Student: The target is the small subunit of exodeoxyribonuclease 7 from Actinomycetes: MTNAGTDDANADVREFGYERARDELVNVVKMLEQGGLDLDDSLQLWERGEALAQRCEEHLAGARERVEQALSLTDDEDEDDEYEDEDED

The starting binder is a nanobody: QVQLVETGGGLVQPGGSLKLSCAASGSTSSIYIMGWYRQAPGKQRELVATMMGNVVLHSEDSVKGRFTISRDNAKNTVYLQMNSLKPEDTAVYYCNANTYSDPSEEYWGQGTQVTVSS

The two are predicted to dock like this:
Amino acid sequence: MTNAGTDDANADVREFGYERARDELVNVVKMLEQGGLDLDDSLQLWERGEALAQRCEEHLAGARERVEQALSLTDDEDEDDEYEDEDED
Amino acid sequence: QVQLVETGGGLVQPGGSLKLSCAASGSTSSIYIMGWYRQAPGKQRELVATMMGNVVLHSEDSVKGRFTISRDNAKNTVYLQMNSLKPEDTAVYYCNANTYSDPSEEYWGQGTQVTVSS
């Protein structure tokens, strides 16, 4: 649930590609591990980390699905047509 | 590469205010975190306040409610407004930045002295 108004700090995460979300997530972890943050700000940072992690998962799920589709097409070709890569190996 | 330049430090009486600025130059499009640390005499460097994207983070300690961090993305500049200054805020204040592409890649300014003394 994205808040309208003053709490829209994590809305930008929706636009992140995988690498940016991953890199920012690593920075979130670094800041949390460093410690010494105000409690409310630590919770806000944790919330951003959760948003970044979810964004990474969305990308990984999408990539997994594309790989599975590609492997399904490759498997169909292997099953239907003994194409030449086996003959030439 | 990123270069950070701090300005705005100085001598101020207790209860006074200062505004620090840190301008980034160079490969600034990859900067994700910009903020402020400080090191008081005889102490380790500690976080004061930072911005991670649009998220504002402050140290738990005595800065809460007195210091406000802000940024101007067009100028790649982060500011620290310090109000109600106390002698214990006396320190060298350092600008810090991290990039998206390598979170272990940190950049530090040379520091600006803030002295709170009557």

Where do they meet?

Tutor: Mainly on the target's helices, where hydrophobic Val28, Met31 and Leu45 lie among polar Glu24, Asn27, Asp41 and Arg48. The nanobody's CDR2 covers the hydrophobic patch, CDR1 lies against Glu24 and Asn27, and framework residues reach the target's loop at Gly36 to Asp38. Numbering is sequential along each chain, with no antibody scheme. All structures and outcomes here come from computation, not from laboratory measurement.

Student: The first step is N54G/H58T, in CDR2. Asn54 has no steady contact, while His58 hydrogen-bonds to the target's Asp38 and Asp41. What happens?

Tutor: The pair is expected to be a weaker binder than the start, which remains the current lead. The model cannot place it reliably, and neither replacement can be blamed individually.

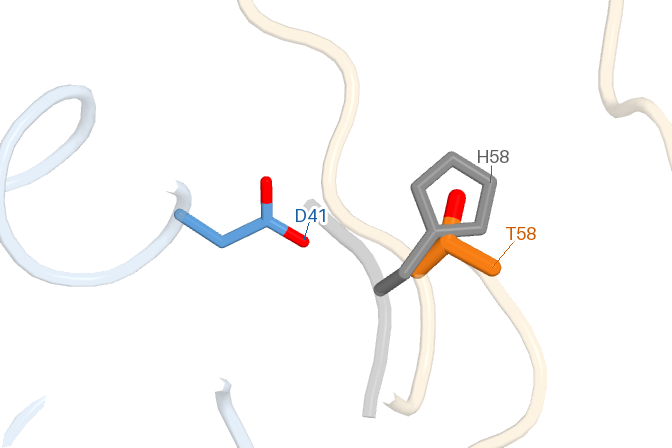
H58T near the target's Asp41, with the old side chain gray, the new one orange and target residues blue. Throughout, dashed lines are the polar contacts of just the one model drawn; the text counts only contacts that most of the models share.

Student: What about G53D, at a CDR2 glycine with no lasting contact?

Tutor: It scores level with the current lead and is not kept. Asp53 forms a salt bridge with the target's Arg48 but sits near its Asp12, so attraction and repulsion may cancel.

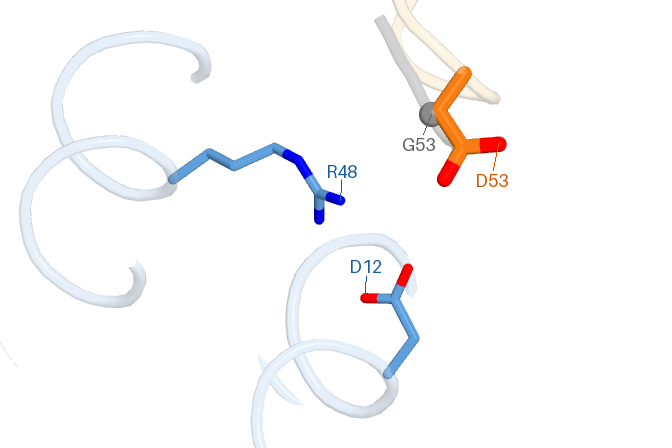
G53D with the target's Asp12 and Arg48.

Student: In CDR3, Ser101 only grazes the target's Asp23. What does S101G do?

Tutor: The modelled interaction is about unchanged, so serine stays. Glycine also just brushes Asp23, and the binder's Leu47 loses its packing on the target's Leu37. The serine side chain seems to add little.

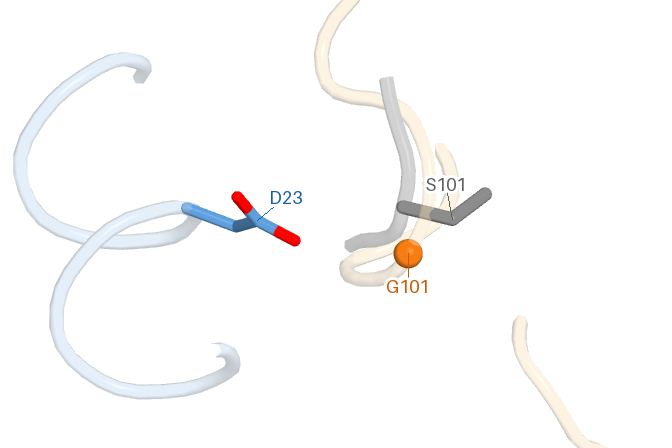
S101G beside the target's Asp23.

Student: Next is M52F/H58T. Met52, in CDR2, rests on the target's Asn27, Val28, Met31 and Leu45, and His58 bonds to Asp38 and Asp41.

Tutor: This is expected to be a stronger binder, and becomes the current lead. Phe52 keeps methionine's contacts and also reaches Glu24 and Arg48, while Thr58 retains only a backbone hydrogen bond to Asp41. The broad ring plausibly covers the hydrophobic patch better, though the credit belongs to the pair.

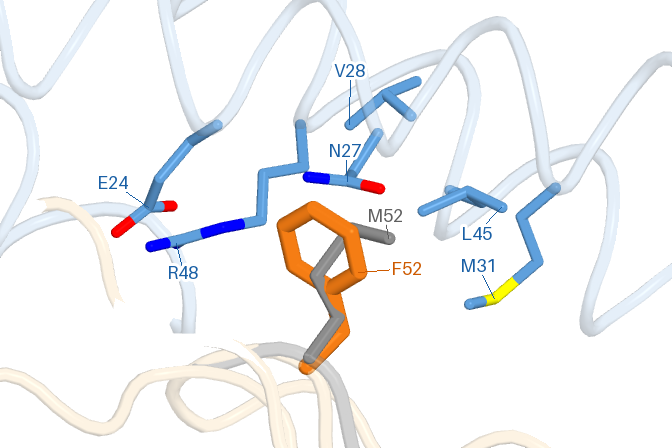
M52F among the target's Glu24, Asn27, Val28, Met31, Leu45 and Arg48.

Student: Thr58 now holds the target's Asp41 through a backbone bond. How does T58N fare?

Tutor: It is far less likely to bind, by the model, and no dependable pose emerges. Asparagine could in principle make the same bond, so perhaps it favors a different local backbone shape. Threonine stays.

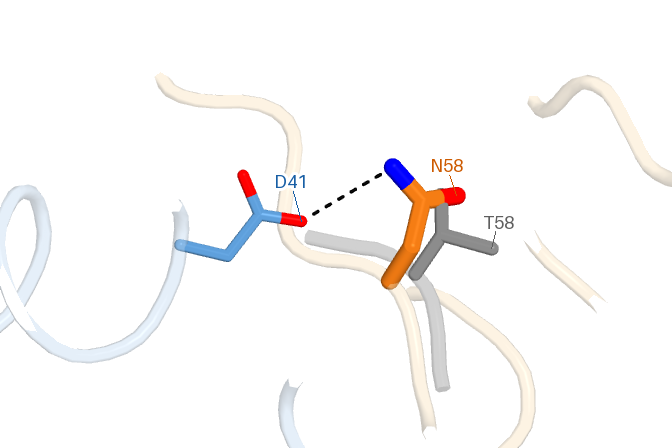
T58N near the target's Asp41.

Student: And F52L, replacing the ring that spans the target's Val28, Met31, Leu45 and their polar neighbors?

Tutor: The modelled interaction gets much weaker, with no settled placement, so Phe52 remains. Being hydrophobic is apparently not enough: leucine may lack the reach of phenylalanine or methionine.

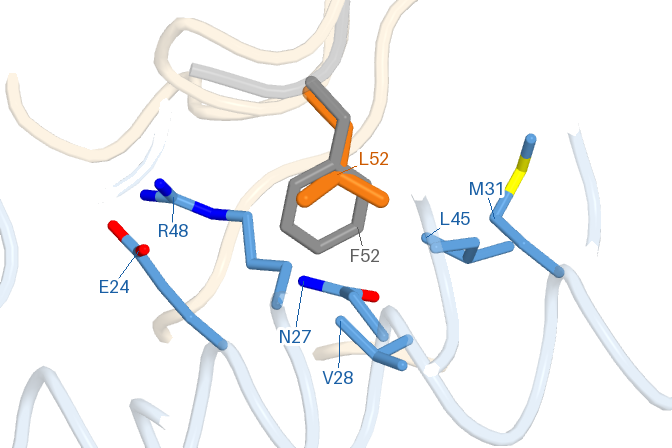
F52L facing the target's Val28, Met31, Leu45 and surrounding residues.

Student: Asp102, in CDR3, makes only glancing contact with the target's Arg22. What comes of D102Q?

Tutor: It scores below the current lead and is dropped. Gln102 packs against and hydrogen-bonds to the target's Asp23, while the binder's Lys64 stops packing on Asp38. Losing a negative charge near Arg22 may cost more than the new bond returns.

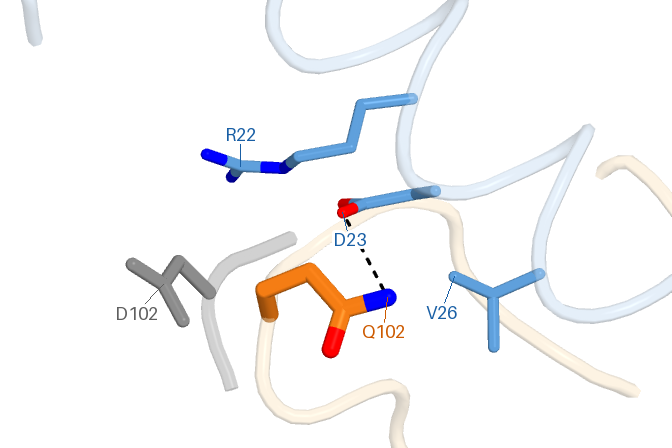
D102Q with the target's Arg22, Asp23 and Val26, the old binder laid onto the new pose.

Student: What about S29D, at a CDR1 serine that has no regular partner on the target?

Tutor: By the model, it is about as likely to bind, and the current lead stands. Aspartate finds no partner either, which probably explains the indifference.

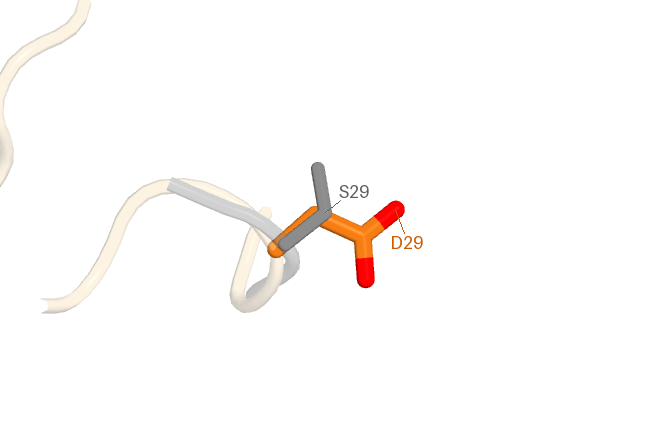
S29D, with no target residue close enough to draw.

Student: Now S101G is applied to the design carrying M52F/H58T. Ser101 still only skims the target's Asp23.

Tutor: Here the modelled interaction gets stronger, and this becomes the current lead. Gly101 makes a backbone hydrogen bond to Asp23. Nearby, the binder's Asn98 gains a bond to Asn27, and its Tyr100 bonds to Arg20 and packs on Asp23. Glycine's flexibility may let CDR3 settle against the helix. The same replacement was neutral earlier, so its value depends on the rest of the binder.

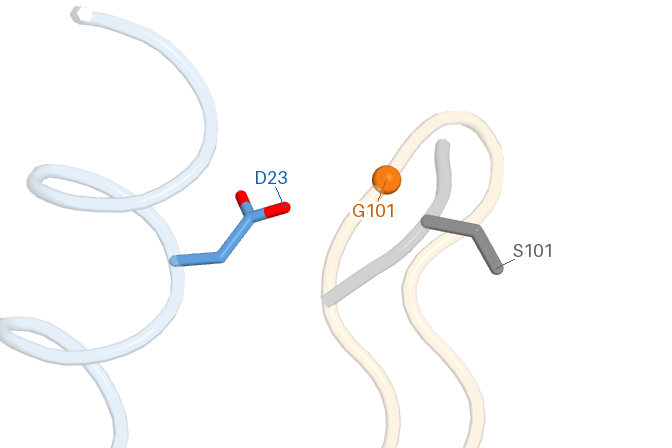
S101G and the target's Asp23.

Student: Asn54 now leans on the target's Ala9. What does N54G do alone?

Tutor: The result is expected to be a weaker binder, so asparagine stays. Gly54 scarcely reaches Ala9 and Arg48, and the binder's Asn98 loses its bond to Asn27. Asparagine may supply useful packing or steady CDR2, which would also fit the first step.

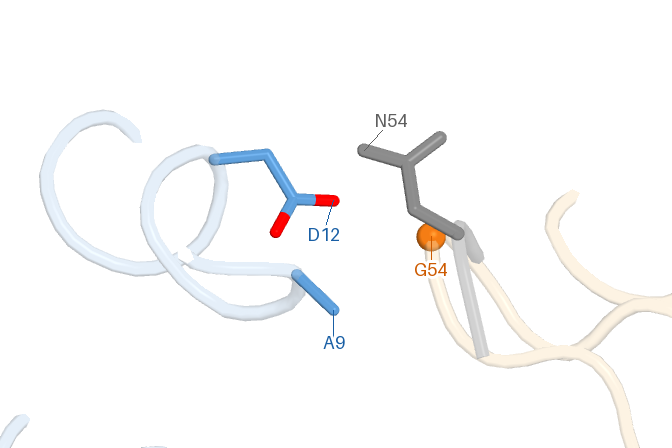
N54G near the target's Ala9 and Asp12.

Student: Tyr100, in CDR3, hydrogen-bonds to the target's Arg20 and lies against Arg20 and Asp23. How about Y100I?

Tutor: That scores far below the current lead and is discarded. Ile100 packs on Arg20, Asp23 and Glu24 without the hydrogen bond. Elsewhere, the binder's Tyr32 leaves Asn27 to bond with Glu24 and Arg48, and Phe52 comes off Met31. Isoleucine branches close to the backbone and may shift the loop, disturbing the central packing.

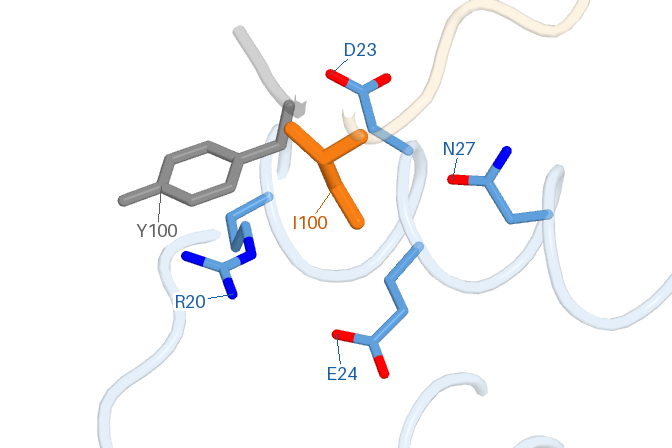
Y100I with the target's Arg20, Asp23, Glu24 and Asn27.

Student: Next is V55Y, where the CDR2 valine sits against the target's Gln44.

Tutor: By the model, it is less likely to bind, and valine is retained. Tyr55 packs on Ala9 and Arg48 and hydrogen-bonds to Asn10, but the Gln44 contact goes, as does the bond from the binder's Asn98 to Asn27. The bulky ring may gain peripheral contacts at the expense of the main fit.

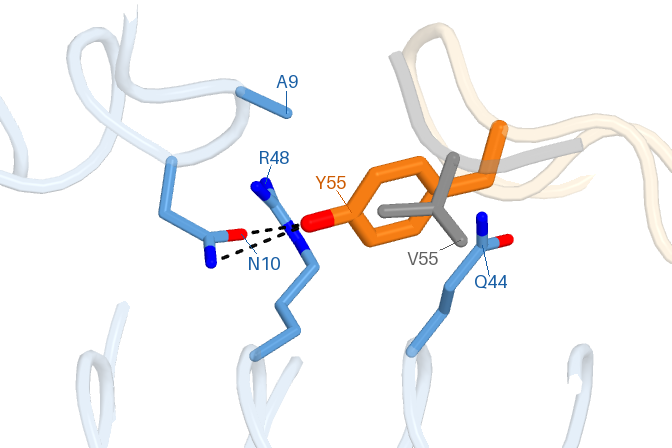
V55Y among the target's Ala9, Asn10, Gln44 and Arg48.

Student: What of Y32W/Y100F? Tyr32, in CDR1, packs on the target's Glu24 and Asn27 and bonds to Asn27. Tyr100 bonds to Arg20 and packs there and on Asp23.

Tutor: The modelled interaction gets far weaker and the pose becomes uncertain, so both tyrosines stay. Both hydroxyls vanish and position 32 grows bulkier. Either could matter, and this step cannot separate them.

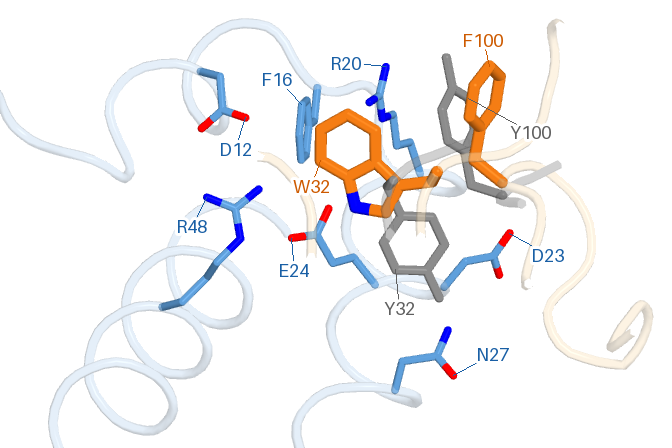
Y32W/Y100F with target residues including Arg20, Asp23, Glu24 and Asn27.

Student: F52H puts a different ring where phenylalanine covers the target's Val28, Met31 and Leu45, along with Glu24, Asn27 and Arg48. The outcome?

Tutor: It is expected to be a weaker binder and is set aside. His52 hydrogen-bonds to Asn27 and Arg48 but gives up Met31 and Leu45, and the binder's Tyr32 and Asn98 lose their bonds to Asn27. A smaller, polar ring seems to leave the hydrophobic patch poorly covered.

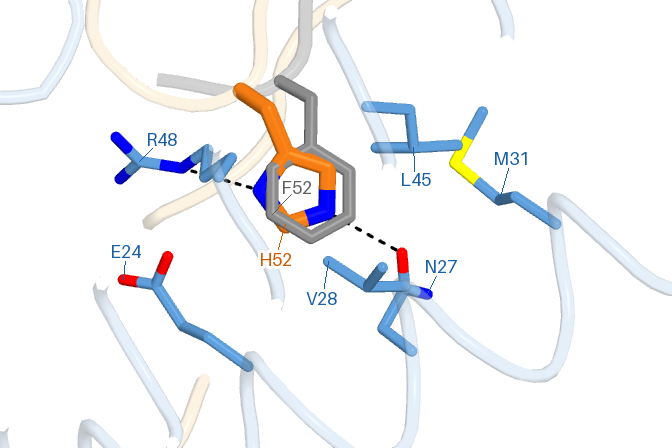
F52H facing the target's Asn27, Val28, Met31, Leu45 and Arg48.

Student: And Y100L, again replacing the tyrosine that engages the target's Arg20 and Asp23?

Tutor: It scores about even with the current lead, which keeps tyrosine. Leu100 touches the same residues as isoleucine did and also lacks the Arg20 bond, so that bond looks dispensable. This time Phe52 stays on Met31, though it loses Arg48, and the binder's Ile33 reaches Met31 too. Side-chain shape may be what separates leucine from isoleucine.

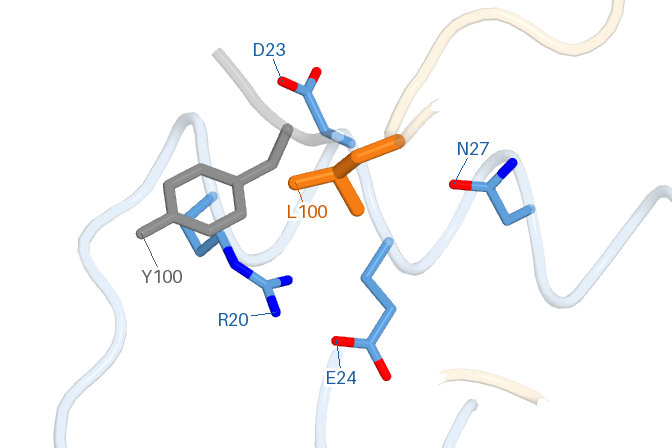
Y100L with the target's Arg20, Asp23, Glu24 and Asn27.

Student: What happens with T58E, at the threonine whose backbone bonds to the target's Asp41?

Tutor: It is much less likely to bind, by the model, which finds no convincing arrangement. Threonine stays. The target's Asp38 and Asp41 could repel glutamate, but neutral asparagine also fared badly, so charge is unlikely to be the whole explanation.

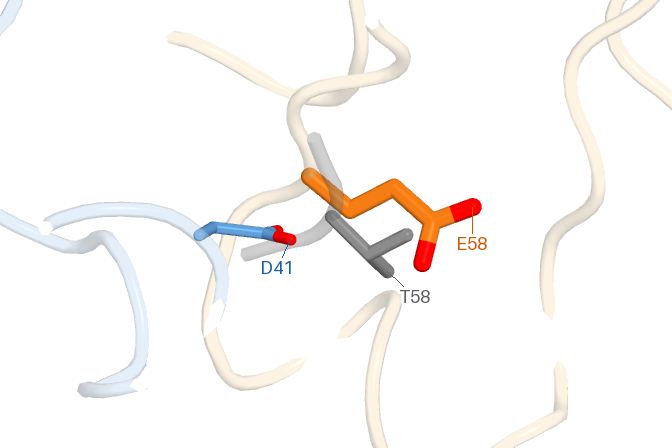
T58E near the target's Asp41.

Student: Ile33, in CDR1, packs against the target's Asn27. What does I33L do?

Tutor: It scores above the current lead and replaces it. Leu33 rests on Met31 instead, joining Phe52 and Leu57 there. A hydrophobic side chain is probably better matched to methionine than to a polar amide.

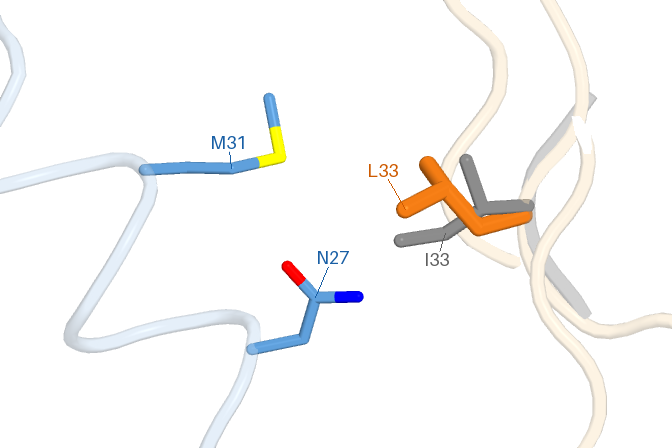
I33L with the target's Asn27 and Met31.

Student: Which design is best overall?

Tutor: The one carrying I33L/M52F/H58T/S101G. It has a confidently predicted interface and is expected to be a far stronger binder than the start. Its sequence is: QVQLVETGGGLVQPGGSLKLSCAASGSTSSIYLMGWYRQAPGKQRELVATMFGNVVLTSEDSVKGRFTISRDNAKNTVYLQMNSLKPEDTAVYYCNANTYGDPSEEYWGQGTQVTVSS

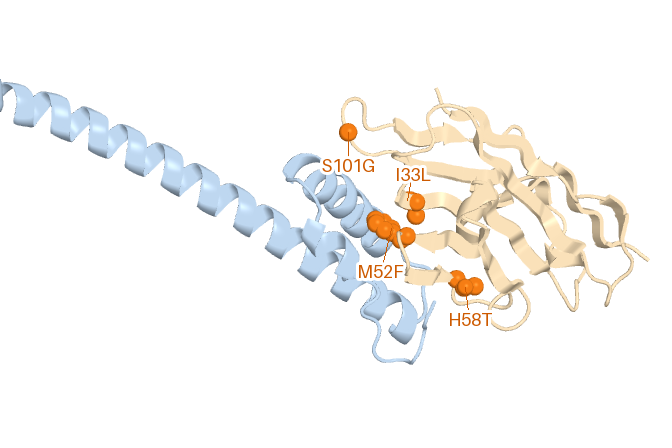
The final complex, with the target pale blue, the binder pale orange and side chains that differ from the start as orange spheres.

Student: So what does this target want from a binder?

Tutor: The predictions favor broad hydrophobic cover over its Val28, Met31 and Leu45, with phenylalanine at binder position 52, supported by leucines at 33 and 57. Around that center, the binder's Tyr32 and Asn98 hydrogen-bond to Asn27. At one end, Thr58 and Glu60 make backbone bonds to Asp41 and Gly36, and Lys64 pairs with Asp38 and Asp41, though Asn98, Leu57, Glu60 and Lys64 were never varied. At the other end, the model prefers a flexible glycine at 101 beside Asp23, and tyrosine or leucine at 100 against Arg20.

The predictions argue against leucine or histidine at 52, asparagine or glutamate at 58, isoleucine at 100, and Y32W/Y100F together. They also favor keeping Asn54, Val55 and Asp102. New hydrogen bonds are no guarantee: those from His52, Tyr55 and Gln102 all came with lost contacts elsewhere and weaker predicted binding.